Researcher: The target is an RNase H type-1 domain-containing protein from Dendrobium, possibly a single domain of it. Its site is a largely hydrophobic helix and neighboring loops near the C-terminus, together with the N-terminal tip.

Target sequence: MVKWIKPKPPYVKLNTDGSLGPNGAGAGGIIRNNNGIVLATFATPIYCRSAIQAEINALILGLQVCSNLGFNFIWIEVDAALLIQIISNAIPGNPENYYRIRKLKLSLTKFHYHISHIFREANSCADWLAKYGCDSTSYEDLNINNLHPLLLGMILLDNSGLPYIRYG

Starting 80-residue minibinder: MSKARKKRLRKANRRRQIQVLYALRLALEQAYKFAMAAEKAKNDEEKESDLKSIESILKIANKLLKELIRLVKEEKEIEQ

Backbone model:
């Protein structure tokens, strides 16, 4: 089993996900503090040709939100292990993603960050937002007072330490 | 309490009730998945782990149910 874990001070936790759906690709993210309080969410349609491109774009957008809100210490969690390997310079990434990866790495220089893998099952809020973004017409900076009740339920369960079953 | 304040408090209370109901549904869906996994577990260690996860989820669900009951009572008080 796996679960989402609250960050430790001074970090806020940024969870992002990218999704390829039947109607196009989407990016989503959520930023939470050490008490699990939601500081920001976003969801948007994106253009991309692969899952890794969607993940890179989602993280770039999440870093932009963090920068705009003045967060200097971020704990990044993504469910794409390949993305973590690219950021750590363990692998170079596909050449077609050169400019995306360069933009991502430049954005990271603005922060004191830690990055780790989260299993998709425990990245439920970000996954939902990415899928919501697939069906959206434009970028949405979603206010906590306007969030879908299902997402609010997922946020509550993350704060409660709900275990998720892992299928592999 | 003014009419406008009552309307605002009732709206917030109803929104919280809906949030708790969705969380309860999601929690019970996860408990069901762990129950199915426990039935198919390949050894006693995996089965025990799945059962402990169910226990943890049921504790969360009970807290959510208590919160729902509290919210329903609070709504009644707002309407008075």
């Amino acid at each position: 089993m796996v679960k989402w874990i609250k960050p430790k001070p001074p970090y806020v936790k940024l969870n992002t996900d990218g999704s390829l759906g039947p109607n196009g690709a989407g990016a989503g993210g959520i930023i939470r503090n050490n008490n699990g309080i939601v500081l920001a969410t976003f969801a948007t349609p994106i253009y991309c040709r692969s899952a890794i491109q969607a993940e890179i774009n989602a993280l770039i957008l999440g870093l932009q939100v963090c920068s705009n809100l003045g967060f200097n210490f971020i704990w990044i969690e993504v469910d794409a292990a390949l993305l973590i390997q690219i950021i750590s310079n363990a692998i170079p990434g596909n050449p077609e993603n050169y400019y995306r990866i360069r933009k991502l790495k430049l954005s990271l220089t603005k922060f004191h960050y830690h990055i780790s893998h989260i299993f998709r099952e425990a990245n439920s809020c970000a996954d939902w937002l990415a899928k919501y973004g697939c069906d959206s017409t434009s970028y949405e900076d979603l206010n906590i007072n306007n969030l879908h009740p299902l997402l609010l339920g997922m946020i509550l369960l993350d704060n409660s330490g709900l275990p998720y079953i892992r299928y592999g | 309490m003014s009419k406008a304040r009552k309307k605002r408090l009732r709206k917030a209370n109803r929104r919280r009730q809906i949030q708790v109901l969705y969380a309860l549904r999601l929690a019970l869906e996860q408990a069901y998945k762990f129950a199915m996994a426990a039935e198919k577990a390949k050894n006693d260690e995996e089965k025990e782990s799945d059962l402990k996860s169910i226990e943890s989820i049921l504790k969360i669900a009970n807290k959510l149910l208590k919160e729902l009951i509290r919210l329903v009572k609070e709504e009644k008080e707002i309407e008075q």

Modeller: Every structure here is modelled, and every effect on binding comes from a calculation on the interface rather than an experiment. Each mutant is compared with the reference, the best design so far.

Researcher: What happens with p.Arg25Lys and p.Phe34Trp in binder helix 1, plus p.Ile57Tyr in helix 2?

Modeller: That mutant is a far poorer predicted binder and cannot be placed reliably. In the reference, Phe34 and Ile57 both meet the target loop around Pro163, while Arg25 only grazes target Leu150. Larger rings may crowd that loop, but no single swap can be blamed.

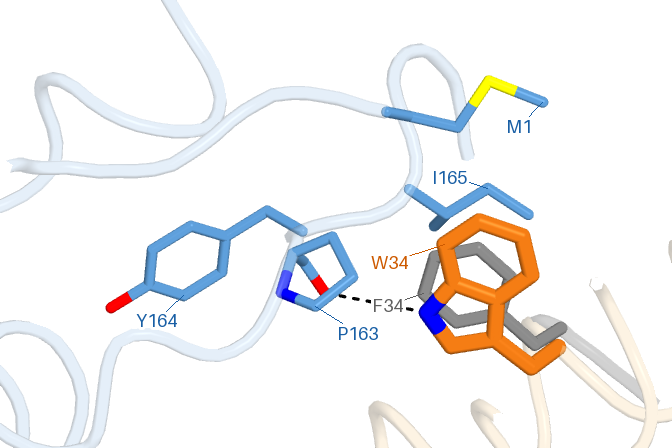
The p.Phe34Trp swap, with the old side chain gray, the new one orange, and target Met1, Pro163, Tyr164 and Ile165 blue. Throughout, dashed lines are the polar contacts of just the one model drawn; the description keeps to bonds found in a majority of the models.

Researcher: How does p.Gln19Met, in helix 1, fare?

Modeller: The calculation favors it, and it becomes the reference. Gln19 hydrogen-bonds to the backbone of target Leu152 and rests against Leu152 and Leu156. Methionine keeps only the Leu152 packing, so the contacts alone don't explain the gain. A nonpolar side chain may suit these leucines better than an amide, which is costly to remove from water.

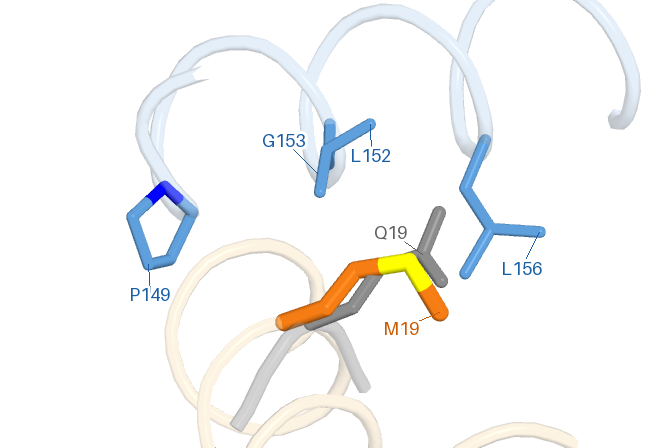
The p.Gln19Met swap beside target Pro149, Leu152, Gly153 and Leu156.

Researcher: And p.Gln30Ser, further along that helix?

Modeller: It is strongly disfavored by the calculation. Gln30 lies against target Tyr164 and hydrogen-bonds to the backbone of Ile165. Serine bonds to the target's Pro163 backbone instead, and binder Lys33 picks up target Tyr167. Neither appears to replace what glutamine's longer reach provides.

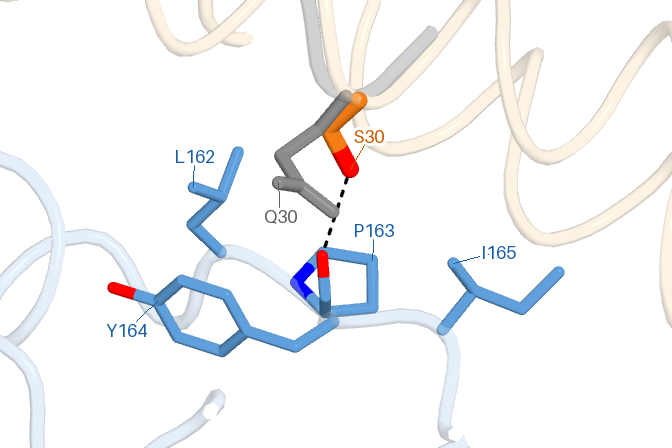
The p.Gln30Ser swap with target Leu162, Pro163, Tyr164 and Ile165.

Researcher: What about p.Phe34Met, also in helix 1?

Modeller: This is a poorer predicted binder. Phe34 contacts target Met1, Pro163, Tyr164 and Ile165, whereas methionine retains only Met1 and Ile165. Binder Gln30 and Lys33 also lose their hold on target Ile165. The broad, rigid ring probably supports neighboring contacts in a way a flexible chain cannot.

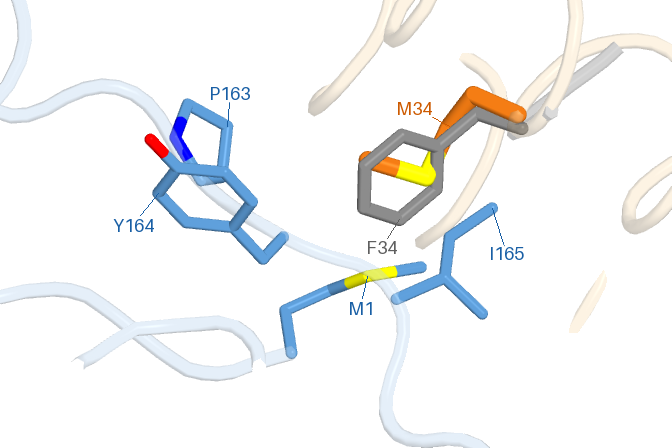
The p.Phe34Met swap among target Met1, Pro163, Tyr164 and Ile165.

Researcher: In helix 2, what does p.Ser56Glu do?

Modeller: It gives a better predicted binder and is carried forward alongside Met19. Ser56 merely brushes target Pro163, while glutamate forms a salt bridge with target Lys3. The likely benefit is a negative charge near that lysine, at the edge of the hydrophobic patch.

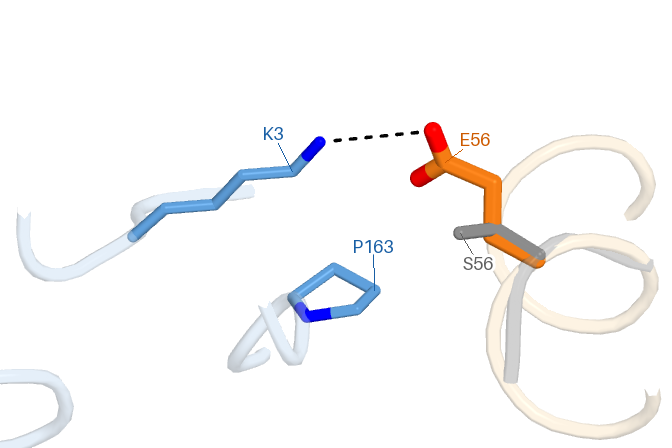
The p.Ser56Glu swap with target Lys3 and Pro163.

Researcher: How does p.Ala23Gly in helix 1 compare?

Modeller: The calculation disfavors it heavily. The Ala23 methyl fits against target Gly153 and Leu157, which glycine hardly reaches. Target Pro163 also trades contact with binder Ser53 for Glu56. Losing the methyl probably leaves a gap between the helices, and glycine may also destabilize the binder's helix.

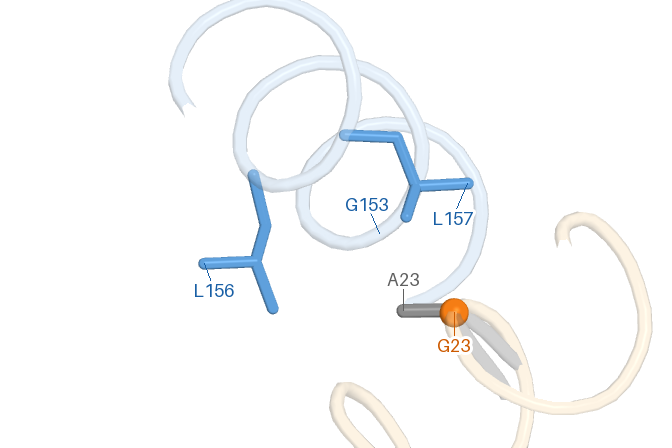
The p.Ala23Gly swap opposite target Gly153, Leu156 and Leu157.

Researcher: What comes of p.Ile57Arg, in helix 2?

Modeller: A much poorer predicted binder. Ile57 sits against target Leu162 and Pro163, and the mutant has no dependable arrangement from which to read new contacts. Presumably this nonpolar surface cannot accommodate a long, charged side chain.

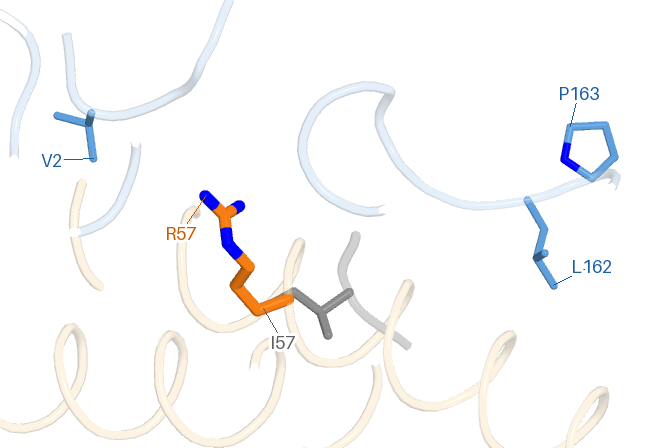
The p.Ile57Arg swap near target Val2, Leu162 and Pro163.

Researcher: And p.Arg15Thr, earlier in helix 1?

Modeller: Predicted binding is about the same, so the reference stays. Arg15 hydrogen-bonds to the backbone of target Leu147, while threonine makes no lasting contact. That bond seems to add little, perhaps because water can satisfy the backbone equally well.

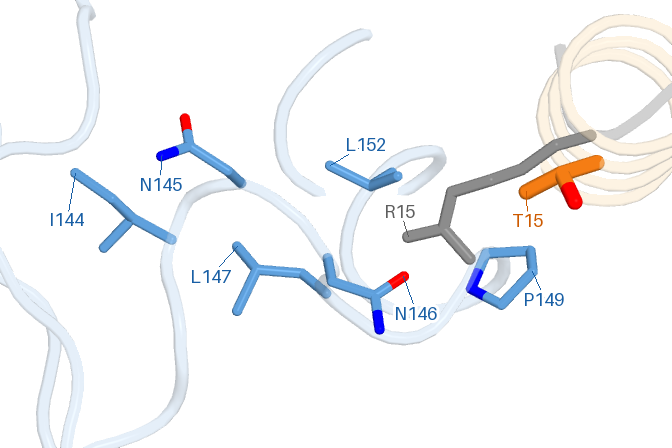
The p.Arg15Thr swap near target Asn145, Leu147, Pro149 and Leu152.

Researcher: What if helix 1 takes p.Ile18Val, p.Tyr22Asp and p.Phe34Met together?

Modeller: The combination is strongly disfavored by the calculation, with no trustworthy placement on the target. In the reference, Ile18 meets target Pro149, and Tyr22 covers Pro149 and Leu150. Shortening one and charging the other could spoil that hydrophobic cover. However, p.Phe34Met is already disfavored alone, and the contributions cannot be separated here.

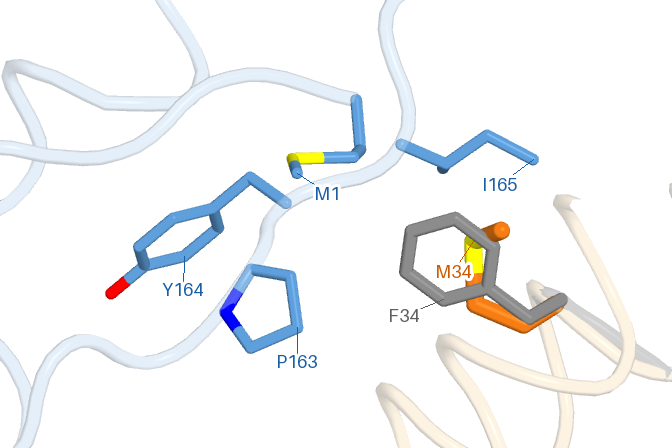
The p.Phe34Met swap, with the mutant laid onto the earlier design's pose, beside target Met1, Pro163, Tyr164 and Ile165.

Researcher: Back in helix 2, how does p.Glu56Met do?

Modeller: It is a poorer predicted binder. The salt bridge disappears, and methionine only skims target Lys3, Gly161 and Pro163. A side chain of similar length apparently isn't enough without the charge.

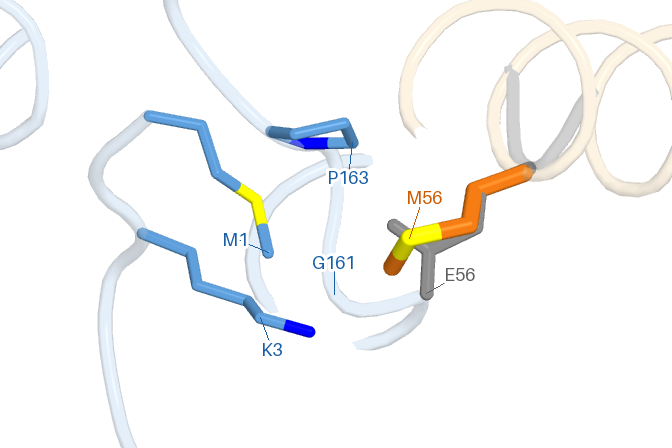
The p.Glu56Met swap with target Met1, Lys3, Gly161 and Pro163.

Researcher: And p.Glu56Asp at the same position?

Modeller: The calculation has no clear preference, and Glu56 stays. The shorter aspartate loses the bridge to target Lys3 and finds no consistent partner, so direct contacts don't explain the tie. Taken with serine and methionine, it suggests that nearby negative charge matters more than a particular salt bridge.

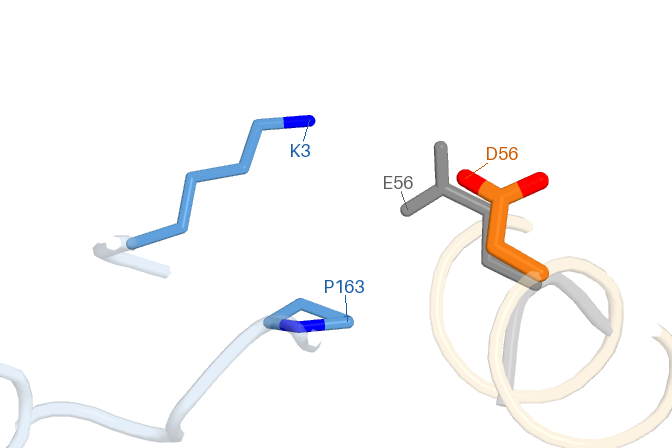
The p.Glu56Asp swap beside target Lys3 and Pro163.

Researcher: What is the effect of p.Tyr22Trp, in helix 1?

Modeller: It is neither favored nor disfavored, so tyrosine remains. Both rings lie against target Pro149 and Leu150. Either aromatic face seems sufficient, with nothing gained from tryptophan's extra area.

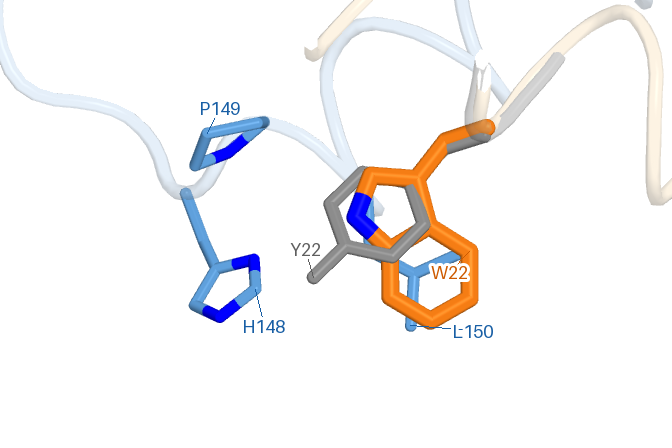
The p.Tyr22Trp swap with target His148, Pro149 and Leu150.

Researcher: How about p.Arg15His, in the same helix?

Modeller: This mutant is a comparable predicted binder and isn't adopted. Histidine gives up the backbone hydrogen bond and only lightly meets target Leu147, Pro149 and Leu152. As with threonine, the arginine's bond looks dispensable.

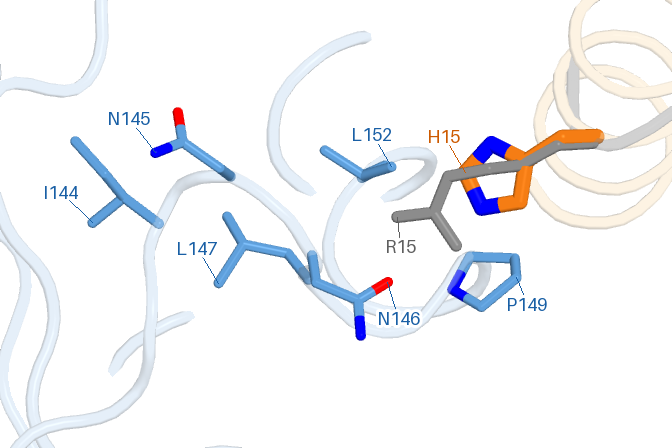
The p.Arg15His swap near target Asn145, Leu147, Pro149 and Leu152.

Researcher: Where does p.Ile60Leu, in helix 2, come out?

Modeller: Roughly level with the reference in the calculation, so Ile60 stays. Isoleucine contacts target Ser160 and Leu162. Leucine keeps only Ser160, while binder Glu56 gains packing against target Pro163. These small shifts may offset each other.

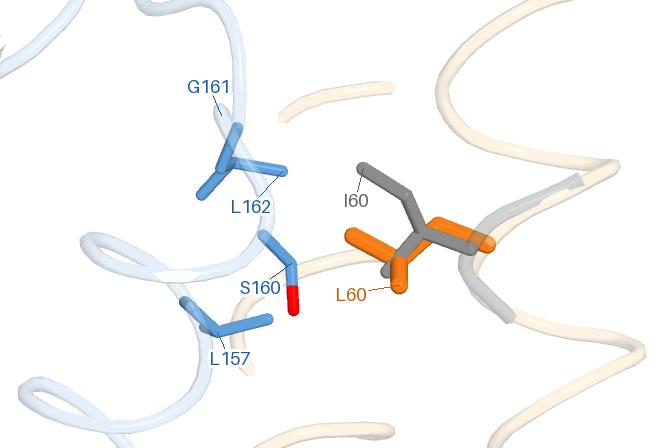
The p.Ile60Leu swap beside target Leu157, Ser160, Gly161 and Leu162.

Researcher: What does p.Arg25Asp do in helix 1?

Modeller: Predicted binding is essentially unchanged, and Arg25 is retained. Its contact with target Leu150 is marginal, and aspartate has none that persists. Tolerance of a charge reversal suggests that the milder p.Arg25Lys is an unlikely culprit in the first mutant.

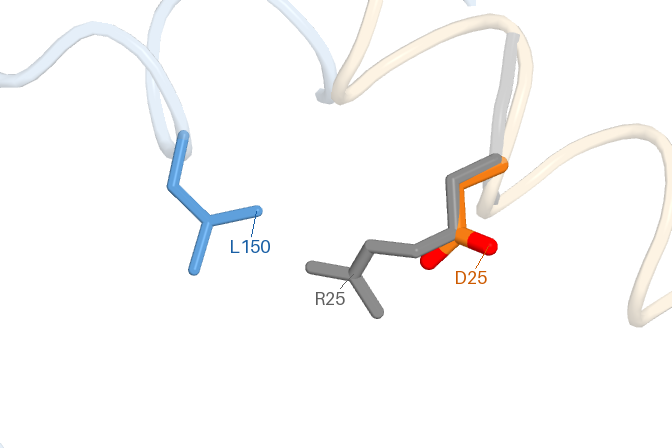
The p.Arg25Asp swap near target Leu150.

Researcher: And p.Leu26Ile and p.Ala37Asp in helix 1, with p.Glu46Arg in helix 2?

Modeller: Together they make a better predicted binder, which becomes the reference. Ile26 keeps leucine's contacts with target Met154 and Leu157 but drops Leu150. Asp37 settles against target Ile165, which alanine only grazes. Arg46 just reaches target Arg166, whereas glutamate has no regular partner. The closer fit at Ile165 might help, but the contacts offer no clear explanation, and no swap can be credited alone.

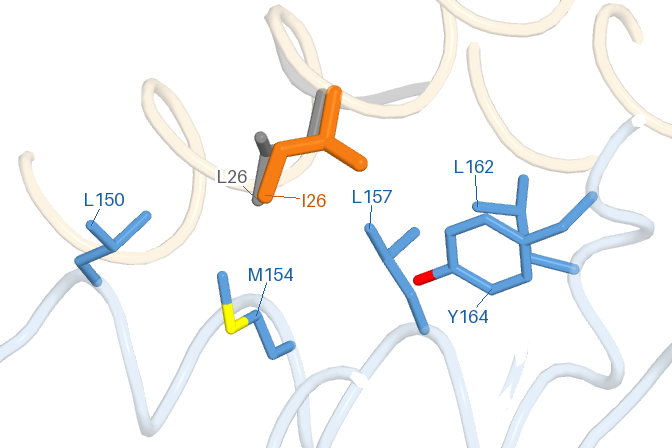
The p.Leu26Ile swap among target Leu150, Met154, Leu157, Leu162 and Tyr164.

Researcher: Which design is best overall?

Modeller: That last mutant, a far better predicted binder than the starting design, with a confidently modelled interface. It carries p.Gln19Met, p.Leu26Ile, p.Ala37Asp, p.Glu46Arg and p.Ser56Glu.

Final sequence: MSKARKKRLRKANRRRQIMVLYALRIALEQAYKFAMDAEKAKNDERKESDLKSIEEILKIANKLLKELIRLVKEEKEIEQ

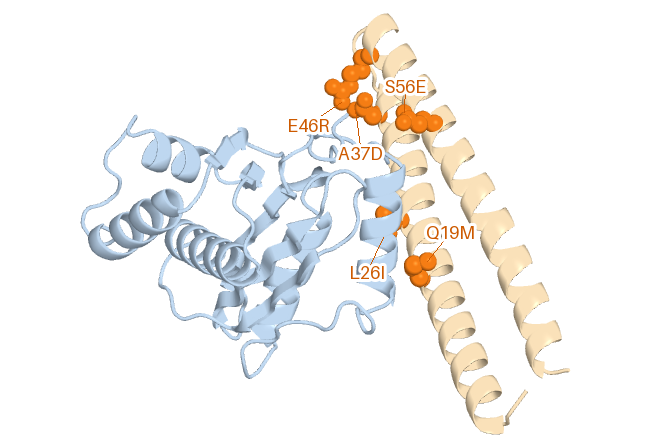
The whole final complex, with the target pale blue, the binder pale orange, and side chains that differ from the start as orange spheres.

Researcher: So what does this target want from a binder?

Modeller: The predictions favor close nonpolar packing along the target helix: methionine at binder position 19 beside target Leu152, and alanine at 23 against target Gly153 and Leu157. Either tyrosine or tryptophan serves at binder position 22, and a branched hydrophobic residue occupies 26.

Along the target loop from Leu162 to Ile165, they favor binder Gln30 reaching the backbone, the ring of Phe34, and hydrophobic Ile57, with isoleucine or leucine at 60. An acidic residue at binder position 56 suits target Lys3. Binder positions 15 and 25 look permissive, while Ile26, Asp37 and Arg46 are supported only as a set.

The calculation argues against glycine at binder position 23, serine at 30, methionine at 34 or 56, and arginine at 57. Larger rings at 34 and 57 and aspartate at 22 also warrant caution, though they are disfavored only as parts of combined swaps.